A patch that mixes oily side chains with charges of both signs poses a chemical problem: covering it displaces water, and any polar group buried along the way needs a new partner. Our target, a DNA-binding MarR family transcriptional regulator from Streptosporangiales, presents such a patch. Its mostly helical site sets alanine, leucine and valine among arginines and acidic residues.

Target sequence: MTVLRDEGLDVRELEVWRALQRAQVRVARHLEAELLVAHDLPLASYDVLMQLAEAPERRLRMNDLADRVLLSRSGLTRLIDRLQRDGLVAREACPSDARGLFAVLTPEGEVRLADATPTYLRGVRTQFLDPLSEEDLSRCRAMLAKLGLTEES

Starting minibinder, 73 residues: SGSSEEDEEFMEEMEKLLRELLEKYKEEEGMSDEEFEDFYRFLRKLLRSLTREKAKRFIKRFEKYVKEMEEER

Predicted complex (target, then binder):
Amino acid sequence: MTVLRDEGLDVRELEVWRALQRAQVRVARHLEAELLVAHDLPLASYDVLMQLAEAPERRLRMNDLADRVLLSRSGLTRLIDRLQRDGLVAREACPSDARGLFAVLTPEGEVRLADATPTYLRGVRTQFLDPLSEEDLSRCRAMLAKLGLTEES
Amino acid sequence: SGSSEEDEEFMEEMEKLLRELLEKYKEEEGMSDEEFEDFYRFLRKLLRSLTREKAKRFIKRFEKYVKEMEEER
Repeated sequence: MTVLRDEGLDVRELEVWRALQRAQVRVARHLEAELLVAHDLPLASYDVLMQLAEAPERRLRMNDLADRVLLSRSGLTRLIDRLQRDGLVAREACPSDARGLFAVLTPEGEVRLADATPTYLRGVRTQFLDPLSEEDLSRCRAMLAKLGLTEES
Repeated sequence: SGSSEEDEEFMEEMEKLLRELLEKYKEEEGMSDEEFEDFYRFLRKLLRSLTREKAKRFIKRFEKYVKEMEEER
């Protein structure tokens, strides 16, 4: 039933929007399973380690990290607690802000990330990239740039 | 050989356990039937690519993961 036809999105537009949302979820589920099998590492944990490794001095303020990994503050706090117990992340006080805390990638966390990264990249290739041509990728980059989501403009 | 038959029986039992765990996962994630079958087929393929020992570890790890999801509700 096309109740949205007159006032909103047409069927094709809605299908594209919904397919994008479902594609992200599907790829994430597949990556999660592969990371759990090979490395005993949930995807959210991998994402935190990766964000810290890419950050200057391998550290981020908790608010900045929460924004990057798209978690609530309470969700991130629980995740960081687990990573800290595992020795992969540490918390450090911010010298310039007594209320601020950094999440910091430990040497053990960096090793764990490096070990898991080939599995993650292979999963991205098999679950997302393999069916795409070079032309498809170029069009995807251009479209994402129009949305302000890529640094490739 | 009989070891080949035993391996198939083992994998069938592991697949049964996997499906039972995935039903709980489906409820926690609010998956559609179509999404469930897609994910099950992927996980079944992944499971059958593993050695006997790795398959046991995978099932235990996935069970732990599902239990953690239930406990965070």

All structures and binding effects here are computed, not measured, and may be mistaken.

The binder has three helices. Helix 2 runs along the target from R22 to V37, while helix 3 meets target E32, L36, V37, D40 and R82. Each candidate makes a few swaps in the current lead, the best design so far, and is compared with it.

## Candidate 1

We begin with D38E and F39Y in helix 2 and Y65F in helix 3. Binder D38 forms a salt bridge with target R26, F39 rests against target R29 and H30, and Y65 touches target L36 and hydrogen-bonds to target E32. Predicted affinity is higher, and this becomes the current lead.

The longer E38 keeps the bridge and adds a hydrogen bond to target H30, while Y39 bonds to the backbone of target R29. F65 gives up its hydrogen bond but gains contact with target P42. Elsewhere, binder E35 leaves target R22, and the backbone of binder E72 bonds to target R78. The new interactions probably outweigh the losses, though no single swap can take the credit.

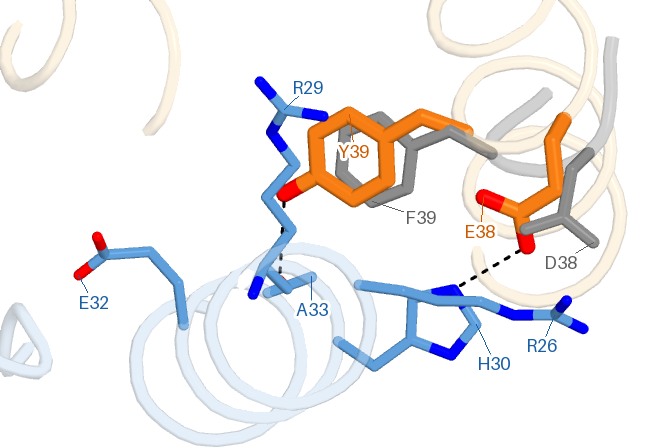
F39Y and D38E, with old side chains gray, new ones orange, and target R26, R29, H30, E32 and A33 blue. Dashes in these pictures mark polar contacts in a single prediction; the discussion ignores those that don't recur across predictions.

## Candidate 2

Next come E29Y in helix 1, M31L in the following loop, and E38K. Binder E29 grazes target R29, M31 leans on that same arginine, and E38 engages target R26 and H30. The set is computed to be strongly unfavorable.

No reliable bound arrangement emerges. Repulsion is a plausible cause, since lysine would put a positive charge beside target R26.

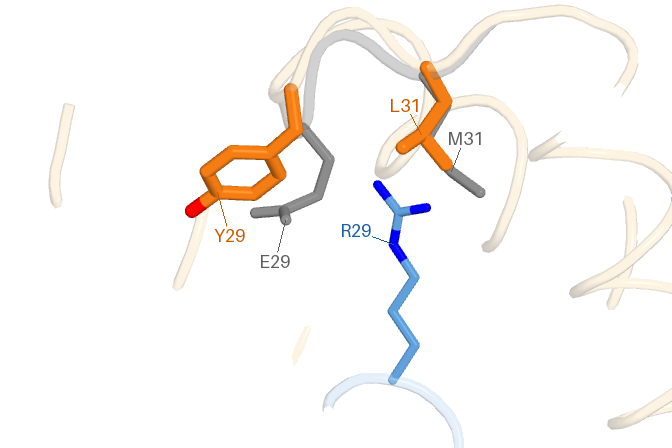
E29Y and M31L beside target R29, with the variant laid onto the current lead's pose.

## Candidate 3

E38D shortens the acid that meets target R26 and H30. R61M replaces a helix 3 arginine that lies against target L36 and forms a salt bridge with target D40. Predicted affinity is lower.

The binder's placement is uncertain, so we reason from chemistry: methionine cannot form a salt bridge, and aspartate may fall short of target H30.

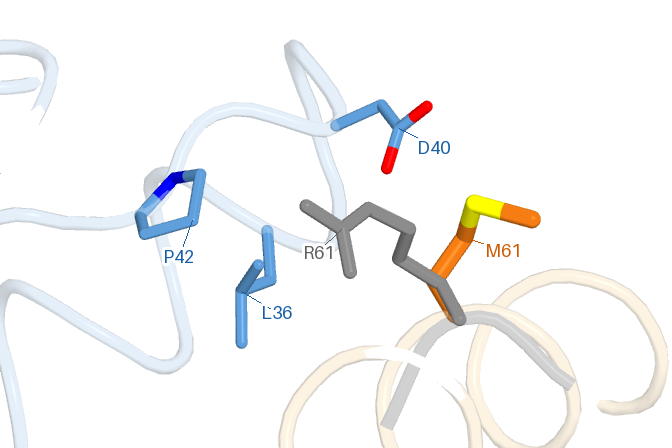
R61M with target L36, D40 and P42.

## Candidate 4

The swaps are E29A, F42Y and E71D. Binder F42, in helix 2, sits against target H30 and E34, while E29 and helix 3's E71 only brush target R29 and R78, respectively. Together they are computed to be unfavorable.

The new contacts cannot be read with confidence. The added hydroxyl might be buried without a partner, but the other swaps could also contribute.

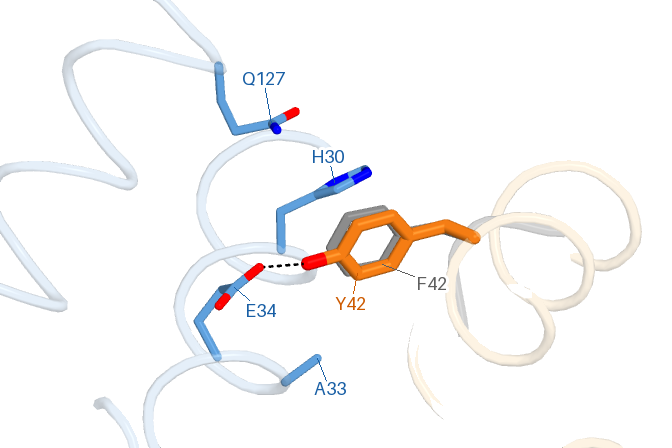
F42Y among target H30, A33, E34 and Q127.

## Candidate 5

Here Y39M accompanies E68R. Binder Y39 contacts target R29 and H30, and E68, in helix 3, pairs with the charge of target R82. The result is lower predicted affinity.

There is no dependable model of this complex. Methionine lacks both the ring and the hydroxyl that tyrosine uses at target R29, which may account for part of the loss.

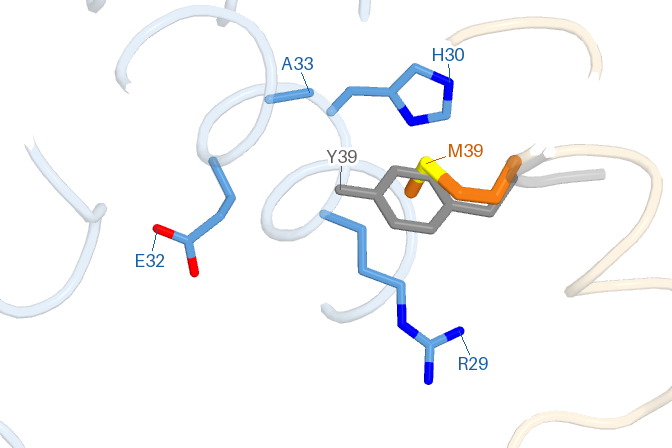
Y39M near target R29, H30, E32 and A33.

## Candidate 6

This candidate carries E29G, E34N and R61P. Binder E29 skims target R29, binder E34 in helix 2 has no steady partner, and R61 meets target L36 and D40. Predicted affinity is much lower.

The binding geometry is unresolved. Proline lacks the backbone NH that a helix uses, and glycine adds flexibility, so the fold may suffer along with the salt bridge to target D40.

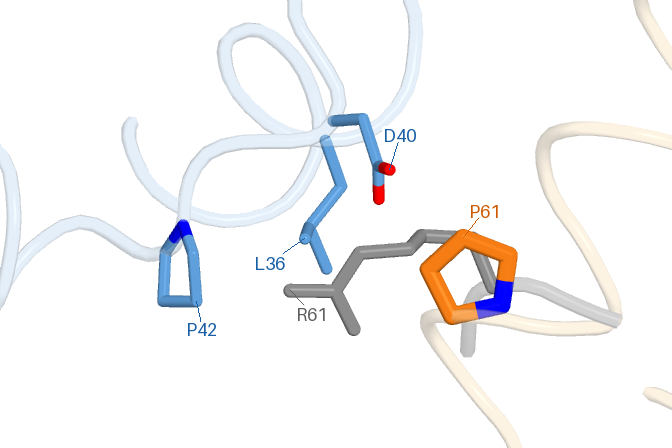
R61P beside target L36, D40 and P42.

## Candidate 7

Now consider S3M in the opening loop, with K56E and R61Y in helix 3. Of the old residues, only R61 steadily touches the target, at L36 and D40. The combination is computed to be unfavorable.

With no trustworthy pose, we can only infer that a neutral ring is a poor substitute for arginine beside an aspartate.

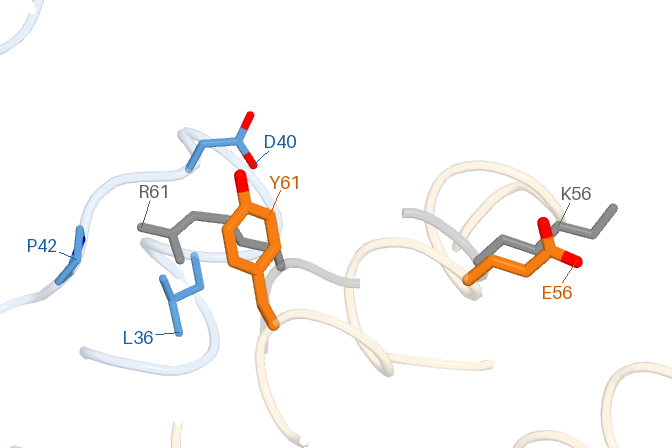
R61Y and K56E with target L36, D40 and P42.

## Candidate 8

E29V and helix 2's L43F alter residues that lightly touch target R29 and A33, respectively, while R61K changes the partner of target L36 and D40. Predicted affinity falls sharply.

The complex cannot be modelled confidently. Lysine keeps the charge but lacks arginine's broad array of hydrogen-bond donors. Valine's low helix propensity or phenylalanine's bulk could matter just as much.

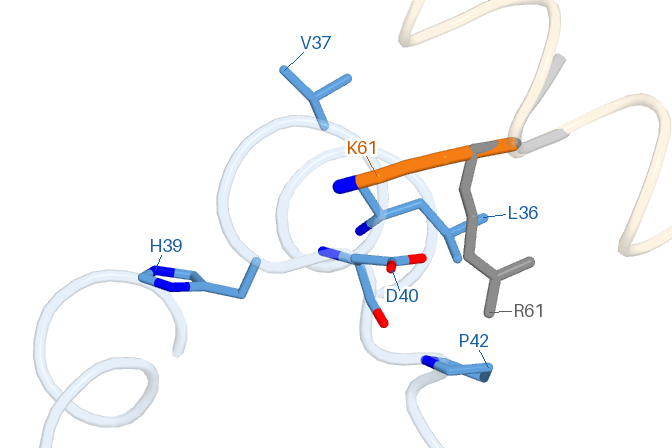
R61K near target L36, V37, H39, D40 and P42, with the variant superimposed on the current lead's pose.

## Candidate 9

K67R and E68Y change neighbors in helix 3. Binder K67 has no lasting target contact, and E68 forms a salt bridge with target R82. The pair is computed to be strongly favorable, and both swaps enter the current lead.

Y68 lies against target R82, while R67 stays free of the target. Binder R61 trades its salt bridge for hydrogen bonds to the backbone of target L36 and V37, and binder K64 takes over the bridge to target D40. This rearrangement may explain the gain, because carbonyls near a helix end often have spare capacity for hydrogen bonds.

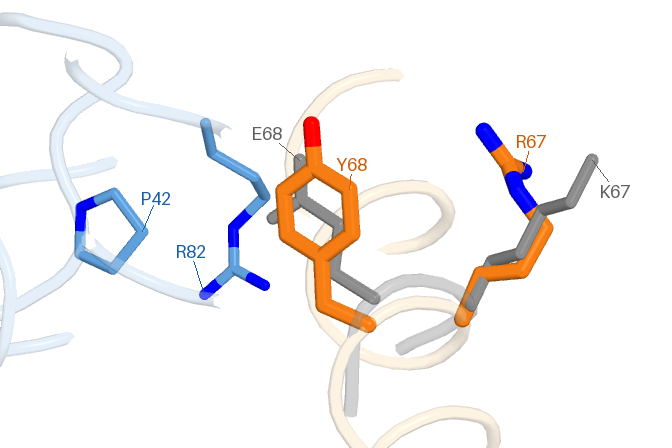
E68Y and K67R with target P42 and R82.

## Candidate 10

R61M and Y68R replace, respectively, the donor to the backbone of target L36 and V37 and the ring against target R82. Predicted affinity is far lower.

M61 scarcely reaches target L36 and D40, R68 finds no steady partner, and binder K64 loses its bridge to target D40. Methionine's side chain cannot donate those hydrogen bonds, so loss of this polar network is a likely cause.

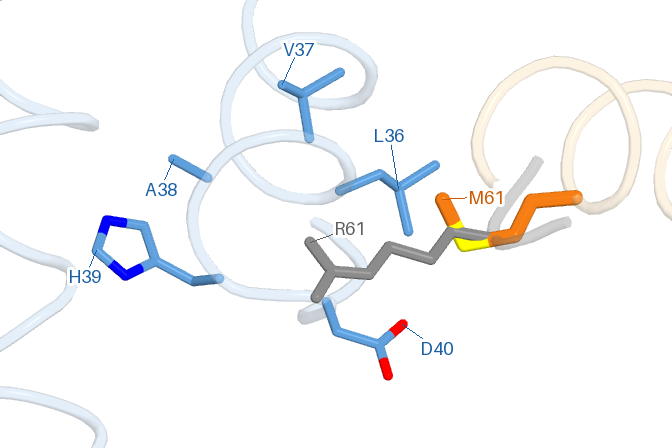
R61M beside target L36, V37, A38, H39 and D40.

## Candidate 11

Y39F and F65Y restore two starting residues, alongside R57K in helix 3. Binder Y39 bonds to the backbone of target R29, F65 covers target E32, L36 and P42, and R57 has no stable contact. These swaps are computed to be highly unfavorable.

F39 keeps its packing and adds target A33, but loses the backbone bond. Y65 bonds to target E32, and binder E72 gains a bridge to target R78. Added contacts need not help: the lost backbone bond may be worth more, or burying the Y65 hydroxyl may cost more than it returns.

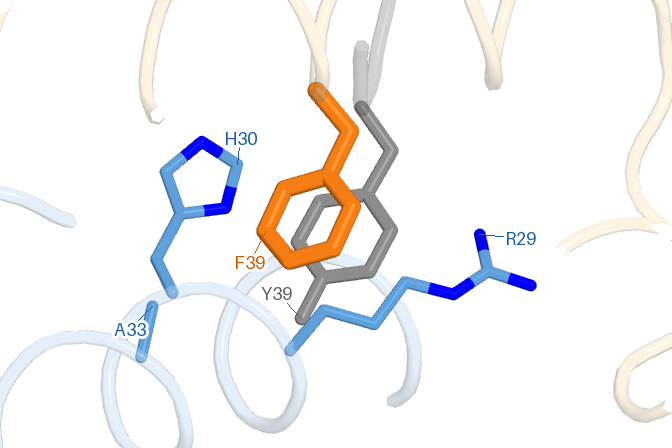
Y39F with target R29, H30 and A33.

## Candidate 12

We turn to L46F, R61I and Y68W. Binder L46, in helix 2, nestles against target A33 and V37, R61 bonds to the nearby target backbone, and Y68 meets target R82. A large drop in predicted affinity follows.

No convincing pose is available. Isoleucine cannot make arginine's hydrogen bonds, and the two larger aromatic side chains may crowd the interface.

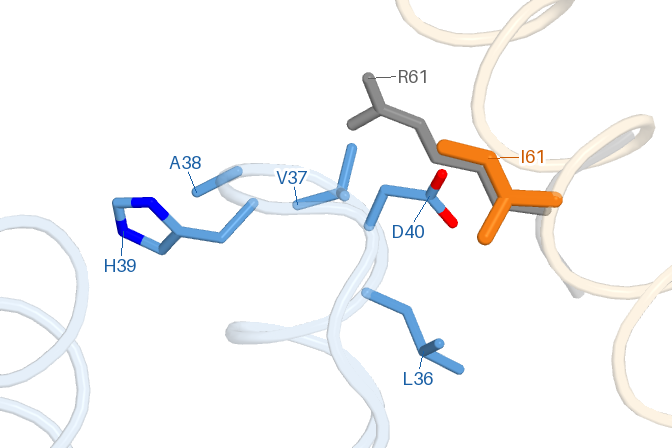
R61I near target L36, V37, A38, H39 and D40.

## Candidate 13

This set comprises S3M, E29D and, in helix 3, K54E. Binder E29 only grazes target R29, and S3 and K54 have no steady target contact. Predicted affinity is higher, so the current lead takes all three.

D29 forms a salt bridge with target R29, and binder F58 adds contact with target L36. The shorter acid may position its charge better. M3 and E54 remain unengaged, although a more negative binder could also suit this arginine-rich site.

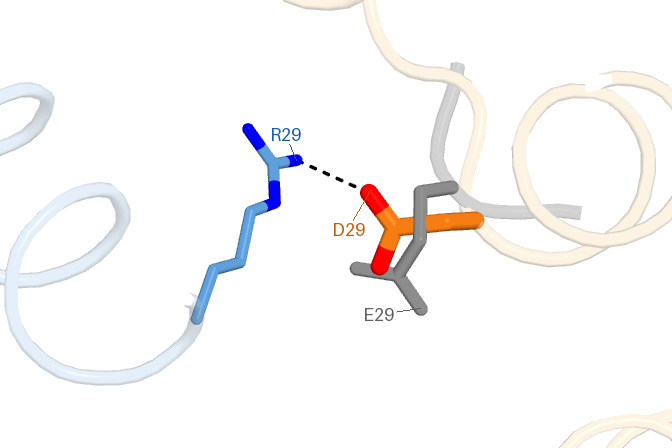
E29D beside target R29.

## Candidate 14

The swaps are Y40W in helix 2, R57E and Y68R. Only Y68 has a regular partner, target R82. Predicted affinity is essentially unchanged, and the current lead stays.

W40 and E57 make no steady contact, while R68 lies against target R82 despite their like charges. Packing may offset the repulsion, or R57E may compensate. Tyrosine therefore seems replaceable here, which points toward R61M as the larger problem in candidate 10.

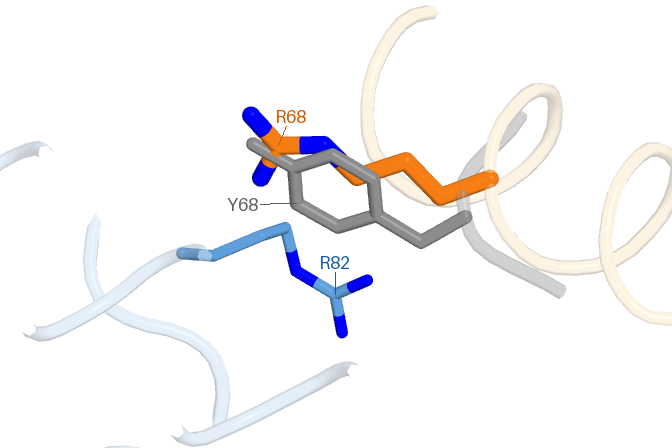
Y68R beside target R82.

## Candidate 15

Y39F and F65Y return, now with K64R in helix 3. Binder Y39 bonds to the backbone of target R29, F65 touches target E32, L36 and P42, and K64 pairs with target D40. The trio is computed to be unfavorable.

R64 preserves the bridge and Y65 bonds to target E32, but F39 lacks the backbone bond and binder F58 slips off target L36. As in candidate 11, hydroxyl placement probably matters, though the two aromatic swaps are never separated.

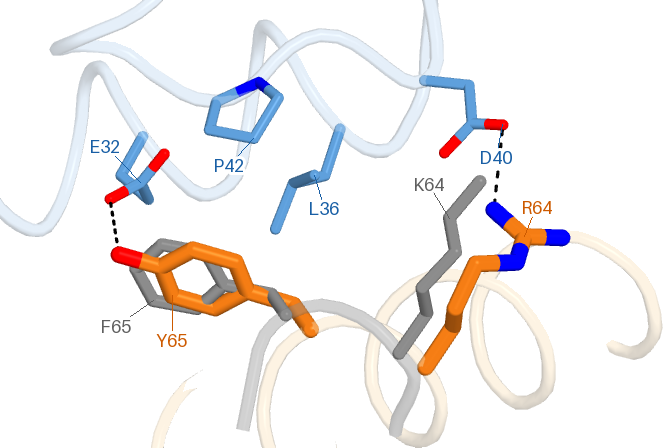
F65Y and K64R with target E32, L36, D40 and P42.

## Candidate 16

E38N and E72Q turn two acids into amides. Binder E38 engages target R26 and H30, while E72, at the end of helix 3, rests on target R78 and bridges to target R82. Predicted affinity is much lower.

N38 has no steady contact, and Q72 merely brushes target G75, R78 and R82. Neutral amides apparently cannot replace the charge attraction at one or both ends of the interface.

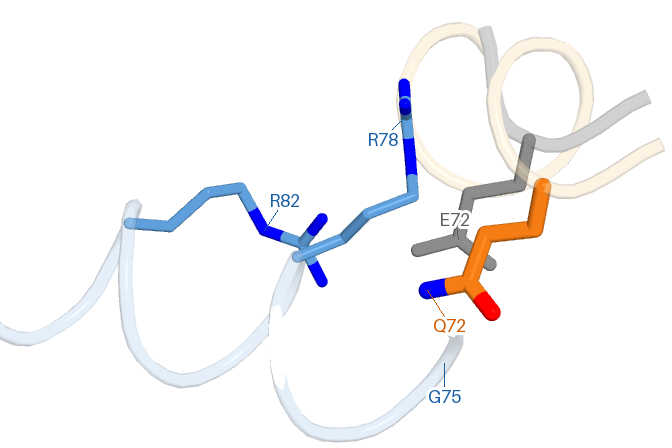
E72Q near target G75, R78 and R82.

## Candidate 17

Here the swaps are E38Q, L46K and F58I. Binder E38 meets target R26 and H30, L46 covers target A33 and V37, and helix 3's F58 covers target L36 and V37. The set is computed to be very unfavorable.

The bound geometry is uncertain. Lysine would bring a charge onto a nonpolar patch, isoleucine offers less surface than phenylalanine, and glutamine cannot form a salt bridge. Any of these could contribute.

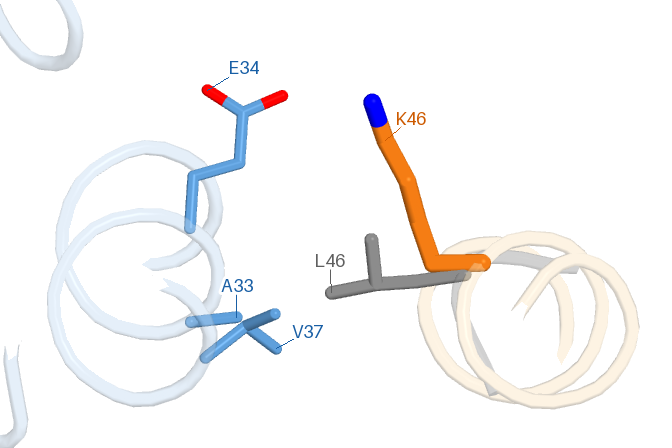
L46K near target A33, E34 and V37, with the variant placed on the current lead's pose.

## What this target wants

The best design overall is candidate 13, with a confidently modelled interface and much higher predicted affinity than the start. It carries S3M, E29D, D38E, F39Y, K54E, Y65F, K67R and E68Y.

Final sequence: SGMSEEDEEFMEEMEKLLRELLEKYKEEDGMSDEEFEEYYRFLRKLLRSLTREEAKRFIKRFEKFVRYMEEER

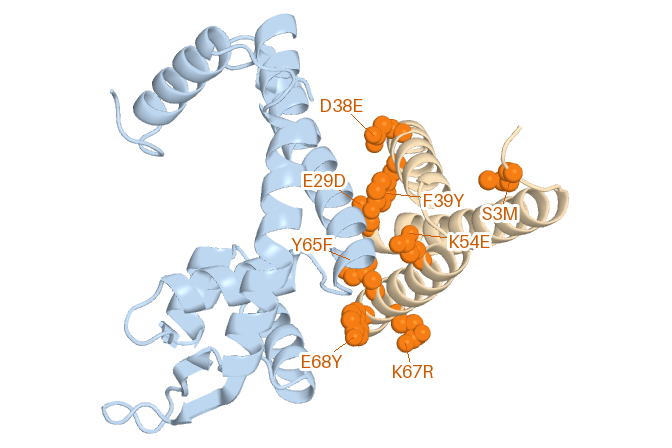
The whole final complex, with the target pale blue, the binder pale orange, and side chains that differ from the start as orange spheres.

The predictions favor a nonpolar center. Binder L46, L50, F58 and F65 together cover target A33, L36, V37 and P42, with F42 against target H30 and E34 and M31 against target R29. Around this center they favor acids facing arginines: binder D29 and E35 at target R29, E38 at target R26, and E72 at target R82.

They also favor donors that reach the target's backbone, namely binder Y39 at target R29 and binder R61 at target L36 and V37, with a positive side chain at binder position 64 for target D40. Tyrosine at binder position 68 suits target R82, although arginine appears tolerable in one combination.

Because the swaps come in groups, the cautions are inferences. Every candidate that replaces binder R61 has lower predicted affinity, even with lysine in its place. The predictions also argue against moving the binder's hydroxyl from position 39 to 65, removing the negative charge at 38 and 72, placing charge or extra bulk at 46, and putting proline or glycine into its helices.